Substitutions in an antibody Fv against a bacterial ester cyclase

Target, a bacterial ester cyclase: MTESRALRALREAIVLEHMESQNDHDFDTSLNTFPHPRYEIMASGQVLDGVDAVRAYWQRTRAAFPDQRNKVIDVHHADDAVIVEFELQGTHLGSLIGEEVTGRSFKVRMVGFFLFDKDVLVCQRVYGDTATVMAQLGMLKVPEKF

Starting Fv: VH: QVQLQESGPGLVKPSETLSLTCTVSGFSVTYVNVHWVRQAPGKGLEWLGVIKPNGSTDYNTPFTSRLTISVDTSKNQFSLKLSSVTAADTAVYYCARWFSSAFDHWGQGTLVTVSS VL: EIVLTQSPDFQSVTPKEKVTITCRASQSVGVYLHWYQQKPDQSPKLLIKHGQTLESGIPSRFSGSGSGTDFTLTINSLEAEDAATYYCQQSEDLPWTFGQGTKLEIK

Structure prediction before any mutation:
Amino acid sequence: MTESRALRALREAIVLEHMESQNDHDFDTSLNTFPHPRYEIMASGQVLDGVDAVRAYWQRTRAAFPDQRNKVIDVHHADDAVIVEFELQGTHLGSLIGEEVTGRSFKVRMVGFFLFDKDVLVCQRVYGDTATVMAQLGMLKVPEKF
Amino acid sequence: QVQLQESGPGLVKPSETLSLTCTVSGFSVTYVNVHWVRQAPGKGLEWLGVIKPNGSTDYNTPFTSRLTISVDTSKNQFSLKLSSVTAADTAVYYCARWFSSAFDHWGQGTLVTVSS
Amino acid sequence: EIVLTQSPDFQSVTPKEKVTITCRASQSVGVYLHWYQQKPDQSPKLLIKHGQTLESGIPSRFSGSGSGTDFTLTINSLEAEDAATYYCQQSEDLPWTFGQGTKLEIK
Repeated sequence: MTESRALRALREAIVLEHMESQNDHDFDTSLNTFPHPRYEIMASGQVLDGVDAVRAYWQRTRAAFPDQRNKVIDVHHADDAVIVEFELQGTHLGSLIGEEVTGRSFKVRMVGFFLFDKDVLVCQRVYGDTATVMAQLGMLKVPEKF
Repeated sequence: QVQLQESGPGLVKPSETLSLTCTVSGFSVTYVNVHWVRQAPGKGLEWLGVIKPNGSTDYNTPFTSRLTISVDTSKNQFSLKLSSVTAADTAVYYCARWFSSAFDHWGQGTLVTVSS
Repeated sequence: EIVLTQSPDFQSVTPKEKVTITCRASQSVGVYLHWYQQKPDQSPKLLIKHGQTLESGIPSRFSGSGSGTDFTLTINSLEAEDAATYYCQQSEDLPWTFGQGTKLEIK
């Protein structure tokens, strides 16, 4: 196995471990996939830096969407990133930002950029379609035509 | 340390209900699912079903009318009932933990023989 | 239902040989393919998850590769203790299914 193929395989294993531990609510395993946890949430512009910020974010999202799950659709490799197209779904059963709980479900395509320094995961940068999620939850009217 | 142990009668008469219990320890049953899998003598593995944290179940198609899986979270116990058994239901029955996208821990298995 | 077909069904092997077992899915399972070892009269034991990720405590002579429909389990230098039946299993879509098994015996 070439050095490049071995590095891609190792990075992919780290990314899949991170994503599946999220489905199990095993946040200790999720934290252990980065030496210094860092999330960048592009939909809101939030940067969550360090164990406390990242864990608190996961706890808040799972309080609002207790059944939240991800499913990998495709995995791509760049020089310093693993890029994952995945599906995220959940049911709105708790308030996240003070809004009225809708009880509705969402299912949306997402993209995660898992940024690496060699074999070390340094950041997850997440791109999401907030408008579609809010529309599916009945919180936003989306124009019929763009 | 993660442990799963199946228990129940080793012999069941045809047309009766097979009833098994899986007692678990070393992990929280609130977020982690335990599945049932069986293996007829000399044959391969067959997934039976699961009960999810929200109380809903998924059963393999041939068993949807005969299988009931339940959980008692206060006792850390999962239960399997298979009604109207025949000789074709003779198998080793396993409970297995689904964690981190795989069956990472299995019970020792219990042989159930369906015979008159 | 996703059917998993393993090859070969049976292989008699000499210690230190390289052994290759394949698993073909009837439709894509993406990364959601896992390998188990079952020794006689024992429970299955997880070897590899997501086609390639070696489970903790499993010897490095085991490796896995593939994605989508075609997967391979490799034992690079067979040990006597590796005599067992090997199963692939998919978790892409319900019902979850196993391959029919590949039995390895030592010559």

The site spans helical residues Ala9, Glu12, Ala13, Leu16, Glu20 and Asp24, loop residues His25 and Asp26, and strand residues Arg69 to Val72 and Val75. Antibody residues carry H: or L: for the heavy or light chain, and target residues have no prefix. Numbering is sequential along each chain. Every structure and effect described here comes from computational prediction, not measurement.

In the starting design, CDR-H3 lies against Glu20, Asp24 and Asp26, with H:Tyr31 resting on His25. The light chain covers Ala9, Leu16, Lys71 and Val72, and L:Lys49 pairs with Glu17. Each variant is built on and compared with the current lead, initially this design.

H:W98E gives a large predicted gain and becomes the current lead. The tryptophan in CDR-H3 has no consistent contact with the target, whereas glutamate forms a salt bridge with Arg69 on the strand. Packing against Glu20 passes from H:Ser101 to H:Ser100, H:Phe99 leaves Asp26, and L:Lys49 loses its bridge to Glu17. Giving Arg69 an acidic partner apparently outweighs those losses.

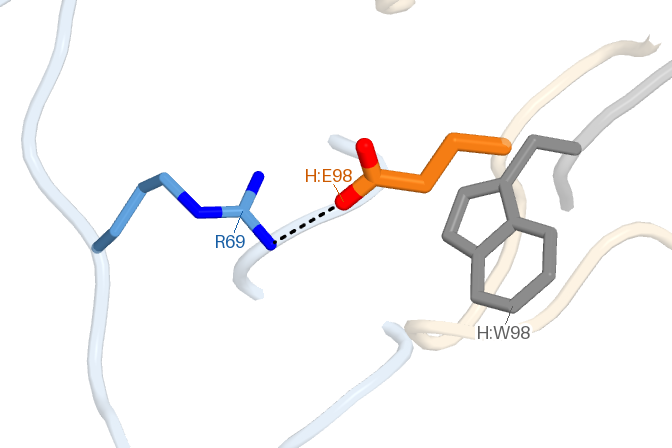
H:W98E beside Arg69, with the old side chain in gray, the new one in orange and the target in blue. Each close-up shows one of several predicted models, with close polar atoms joined by dashes; only those that persist from model to model count as bonds in the text.

H:S100H is expected to hurt badly and is dropped. The serine sits against Glu20 and makes both backbone and side-chain hydrogen bonds to Asp24. With histidine, the complex cannot be modelled reliably, so there are no new contacts to read. A rigid ring close to the backbone may fit poorly against this helix.

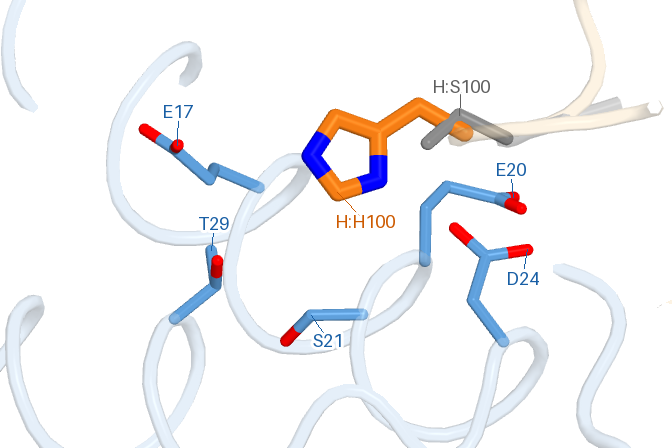
H:S100H with target residues Glu17, Glu20, Ser21, Asp24 and Thr29.

L:Y32F brings a large predicted loss, so tyrosine stays. This CDR-L1 residue lays its ring on Lys71 and Val72 and hydrogen bonds to the Val72 backbone. Phenylalanine lacks only the hydroxyl, yet the variant has no dependable binding pose. That suggests the hydrogen bond helps fix the light chain on the strand.

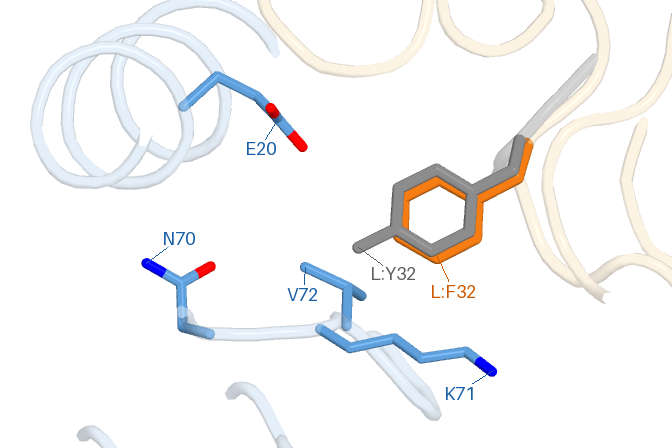
L:Y32F laid onto the earlier design's pose, near Glu20, Asn70, Lys71 and Val72.

Together, H:Y31D and H:S101F are expected to hurt severely, and neither is kept. In the current lead, H:Tyr31 contacts His25, and H:Ser101 hydrogen bonds to Glu20 through its backbone and side chain. The variant yields no trustworthy arrangement of the complex. Either removing the ring from His25 or crowding Glu20 could be responsible.

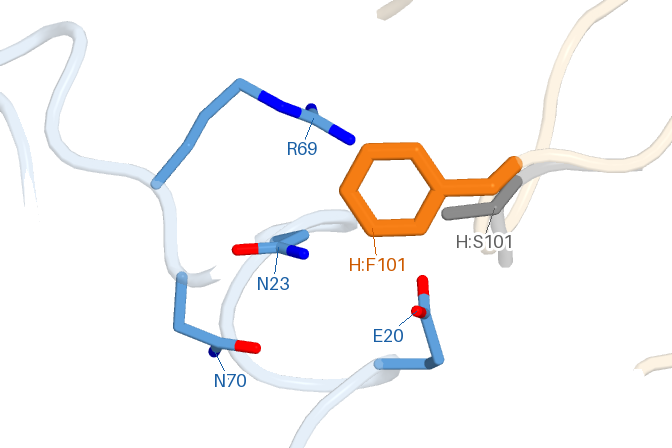
H:S101F laid onto the earlier design's pose, near Glu20, Asn23, Arg69 and Asn70.

L:T53V is a predicted loss and is set aside. Threonine in CDR-L2 only grazes Ala13, while the similarly shaped but nonpolar valine packs against it. That looks like a sensible hydrophobic match, so the contacts do not explain the result.

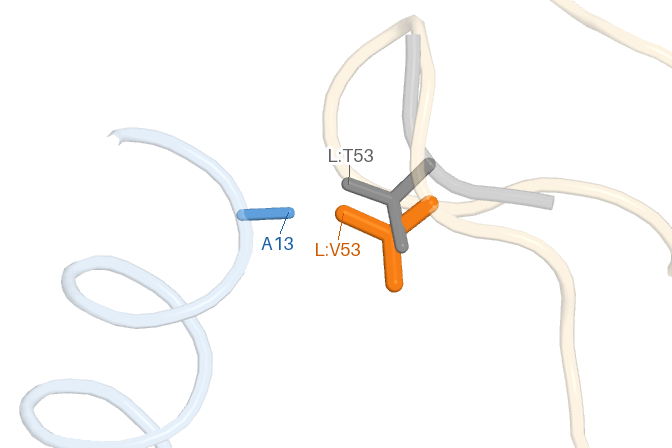
L:T53V next to target residue Ala13.

H:F99K is expected to help, and this variant takes over as the current lead. Phenylalanine rests against Asp24 with nothing to offer its charge. Lysine forms salt bridges with both Asp24 and Asp26. A flexible, positive side chain probably suits this acidic patch, where the helix runs into a loop, better than an aromatic ring does.

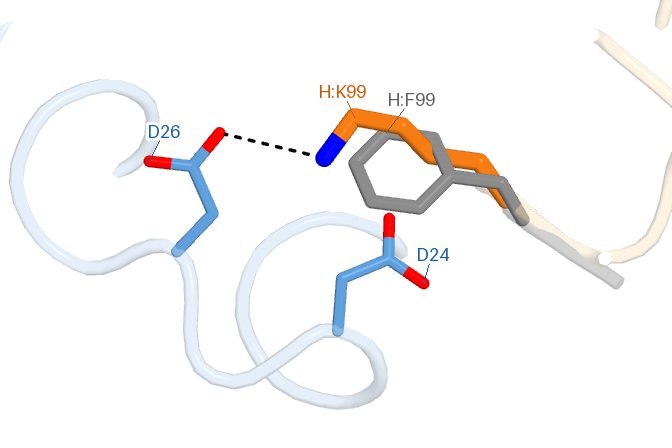
H:F99K with target residues Asp24 and Asp26.

With H:S101L, the predicted loss is large, and serine is retained. Leucine has no hydroxyl to reproduce the side-chain hydrogen bond to Glu20, and the Fv can no longer be placed with confidence. The likely problem is a bulky, nonpolar group pressed against a carboxylate that needs polar partners.

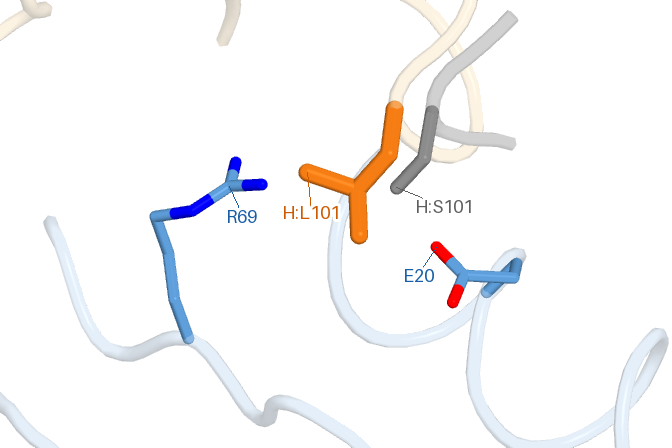
H:S101L with target residues Glu20 and Arg69.

H:S101R is expected to hurt a great deal and is rejected. Arginine lies against Glu20 and Lys71 without the serine's hydrogen bonds, and it brings its positive charge close to Arg69. L:Tyr32 gains a hydrogen bond to Glu20, but L:His50 comes off Leu16 and L:Gln52 off Ala9. Although Glu20 might seem to invite a basic residue, bulk and repulsion from Arg69 plausibly dominate here.

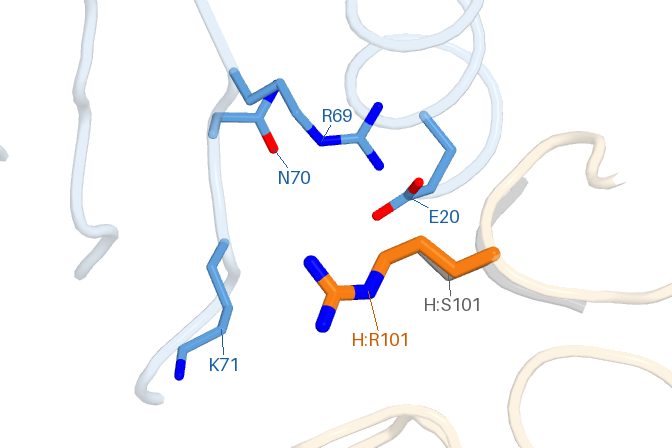
H:S101R among target residues Glu20, Arg69, Asn70 and Lys71.

H:N33S leaves the prediction essentially unchanged, so the current lead stands. The asparagine in CDR-H1 just brushes Arg69, and serine makes no lasting contact. There seems to be little to lose by shortening this side chain.

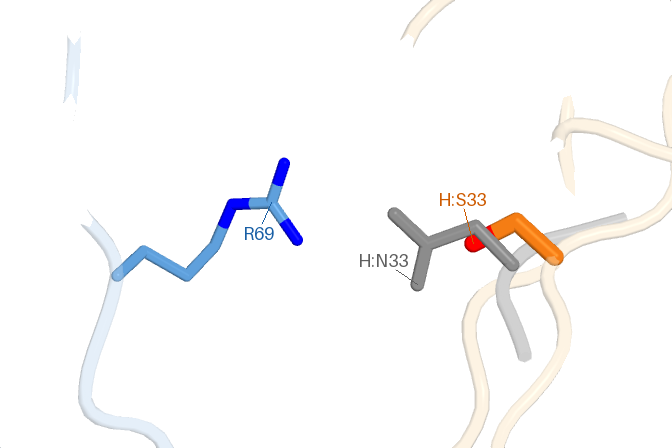
H:N33S near target residue Arg69.

Combining L:G51R with L:E92D produces a predicted gain, and both go into the current lead. Where glycine has no steady contact, arginine reaches from CDR-L2 to form a salt bridge with Glu12. In CDR-L3, the shorter aspartate keeps the glutamate's backbone hydrogen bond and salt bridge to Lys71. L:Gln52 gives up a hydrogen bond to the Ala9 backbone. The new charge pair is a plausible contributor, but neither substitution is tested alone, so the gain belongs to the two together.

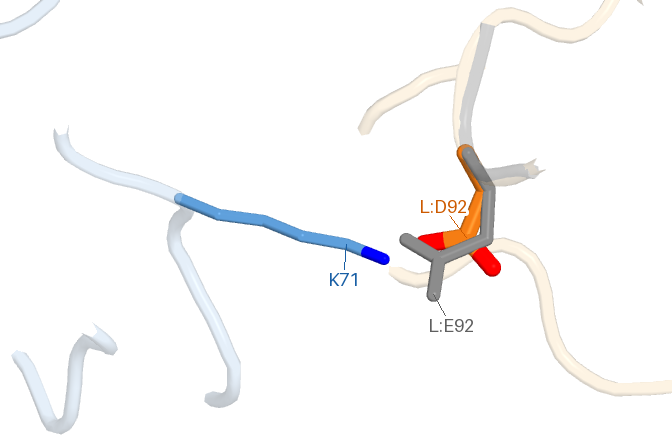
L:E92D beside target residue Lys71.

H:S101G comes out as a predicted loss and is not carried forward. Glycine loses the serine's hydrogen bonds to Glu20, and the bridge from H:Glu98 to Arg69 also disappears. New hydrogen bonds from H:Ser100 to Asp24 and the Glu20 backbone, and from L:Tyr32 to Glu20, do not compensate. The serine may both engage Glu20 and hold CDR-H3 in shape, so being small is not enough.

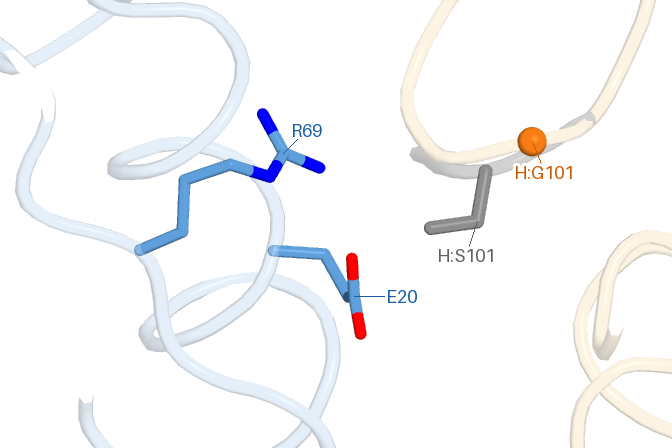
H:S101G with target residues Glu20 and Arg69.

For H:E98N plus L:Y32E, a heavy loss is predicted, and the pair is discarded. Neutral asparagine gives up the salt bridge with Arg69. The new glutamate scarcely reaches Val72, whereas tyrosine packs along the strand and bonds to its backbone. The Fv shifts on the target, and L:Asp92 loses its backbone hydrogen bond to Lys71. Both substitutions remove contacts with the same strand, and their shares of the damage cannot be separated.

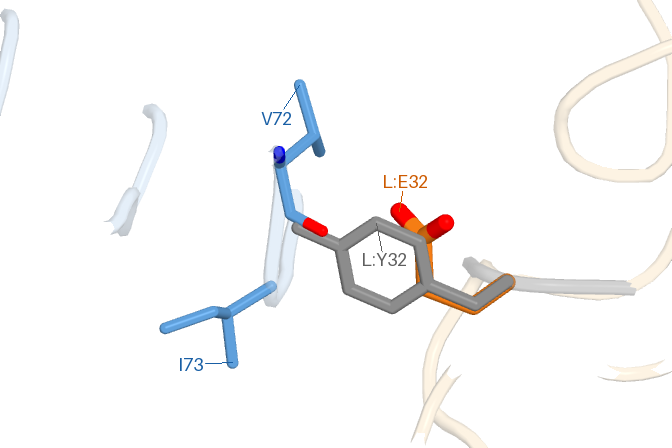
L:Y32E near Val72 and Ile73, with the old binder laid onto the new pose.

H:S100R is expected neither to help nor to hurt, and serine remains. Arginine preserves the packing on Glu20 and the backbone hydrogen bond to Asp24. It adds packing against Glu17 and Ser21 and salt bridges with Glu17, Asp24 and Asp26, while L:Tyr32 bonds to Glu20. The cost of ordering and desolvating a long charged side chain may cancel these additions. Since arginine is tolerated, size alone cannot explain the histidine result; flexibility may be the difference.

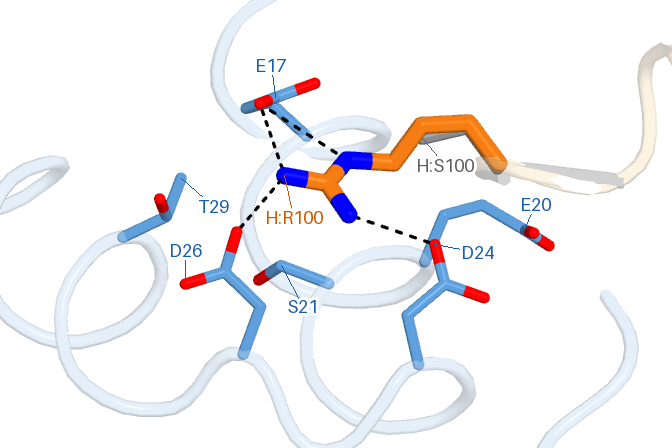
H:S100R among target residues Glu17, Glu20, Ser21, Asp24, Asp26 and Thr29.

Pairing H:N33D with L:D92F makes little predicted difference, and neither is adopted. Heavy position 33 has no stable contact before or after. L:Phe92 loses the salt bridge to Lys71 but keeps the backbone hydrogen bond and packs against Lys71 and Ile73, while neighbouring L:Asp93 takes over the charge pairing. Hydrogen bonds appear from H:Ser100 to Asp24 and from L:Tyr32 to Glu20, and L:Thr53 leaves Ala13. Having another acid next door may be what makes the ring acceptable.

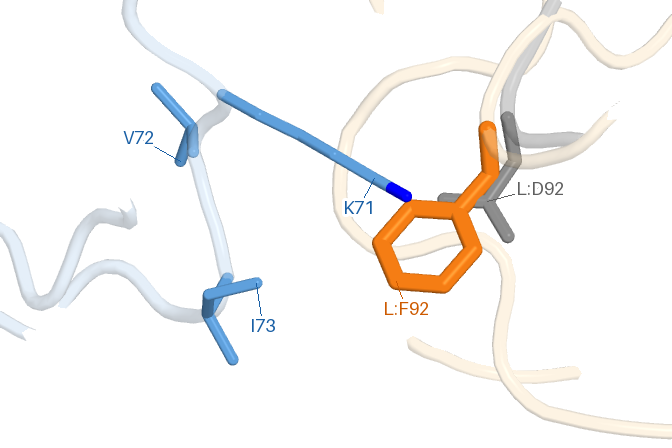
L:D92F with target residues Lys71, Val72 and Ile73.

H:S100T is neutral in the prediction, leaving the current lead in place. Like serine, threonine sits against Glu20 and bonds to Asp24 through its backbone. Elsewhere, H:Lys99 packs against Asp24, L:Tyr32 bonds to Glu20 and L:Lys49 pairs with Glu17, with no net benefit. There appears to be room for the extra methyl group.

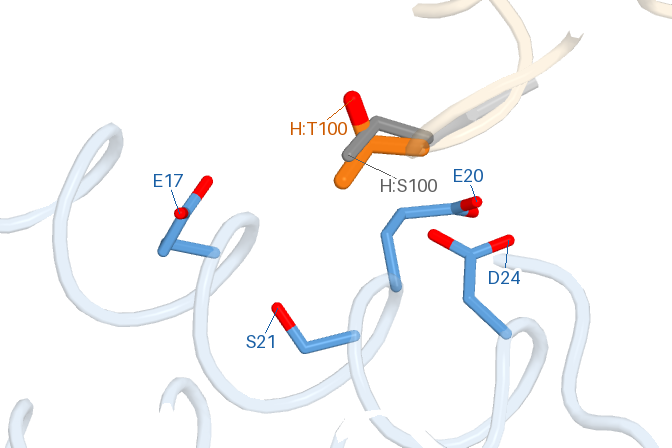
H:S100T with target residues Glu17, Glu20, Ser21 and Asp24.

No real change is expected from L:R51K, so arginine is kept. Lysine makes the same salt bridge with Glu12, although L:Gln52 and L:Thr53 lose their packing on Ala9 and Ala13. Either long, basic side chain seems able to serve here.

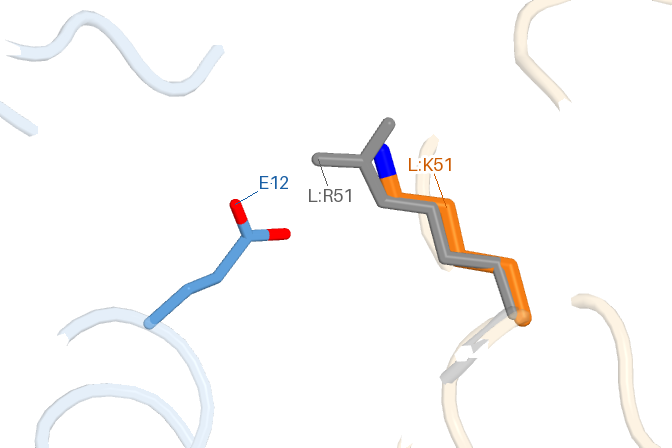
L:R51K beside target residue Glu12.

The best design overall carries H:W98E, H:F99K, L:G51R and L:E92D. It shows a large predicted gain over the start, and its interface is modelled with confidence.

Final Fv: VH: QVQLQESGPGLVKPSETLSLTCTVSGFSVTYVNVHWVRQAPGKGLEWLGVIKPNGSTDYNTPFTSRLTISVDTSKNQFSLKLSSVTAADTAVYYCAREKSSAFDHWGQGTLVTVSS VL: EIVLTQSPDFQSVTPKEKVTITCRASQSVGVYLHWYQQKPDQSPKLLIKHRQTLESGIPSRFSGSGSGTDFTLTINSLEAEDAATYYCQQSDDLPWTFGQGTKLEIK

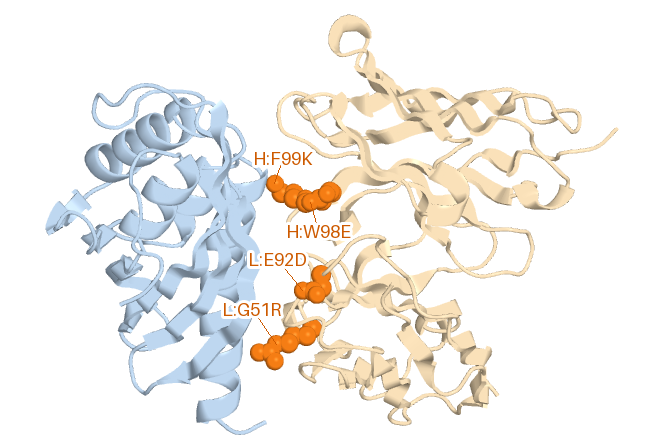
The final complex, with the target in pale blue, the binder in pale orange and the side chains that differ from the start as orange spheres.

Against this target, the predictions favor charges matched to their immediate surroundings. That means glutamate at H:98 facing Arg69, and lysine at H:99 by Asp24 and Asp26, pairing with Asp26 in the final model. They also favor, as a combination, arginine or lysine at L:51 facing Glu12 and aspartate at L:92 facing Lys71. Phenylalanine at L:92 is tolerated in a variant that preserves the backbone hydrogen bond and gives Lys71 another acidic partner.

Two hydroxyl-bearing residues are best left alone: L:Tyr32, which bonds to the Val72 backbone, and H:Ser101, which bonds to Glu20. H:100 accepts serine, threonine or arginine, each keeping the backbone bond to Asp24. Around these, the final model packs H:Tyr31 on His25, L:Val31 and L:His50 on Leu16, L:Gln52 on Ala9 and L:Thr53 on Ala13. The predictions argue against bulky residues or glycine at H:101, histidine at H:100, valine at L:53 and removing the hydroxyl at L:32. Extra contacts alone are no assurance of tighter predicted binding.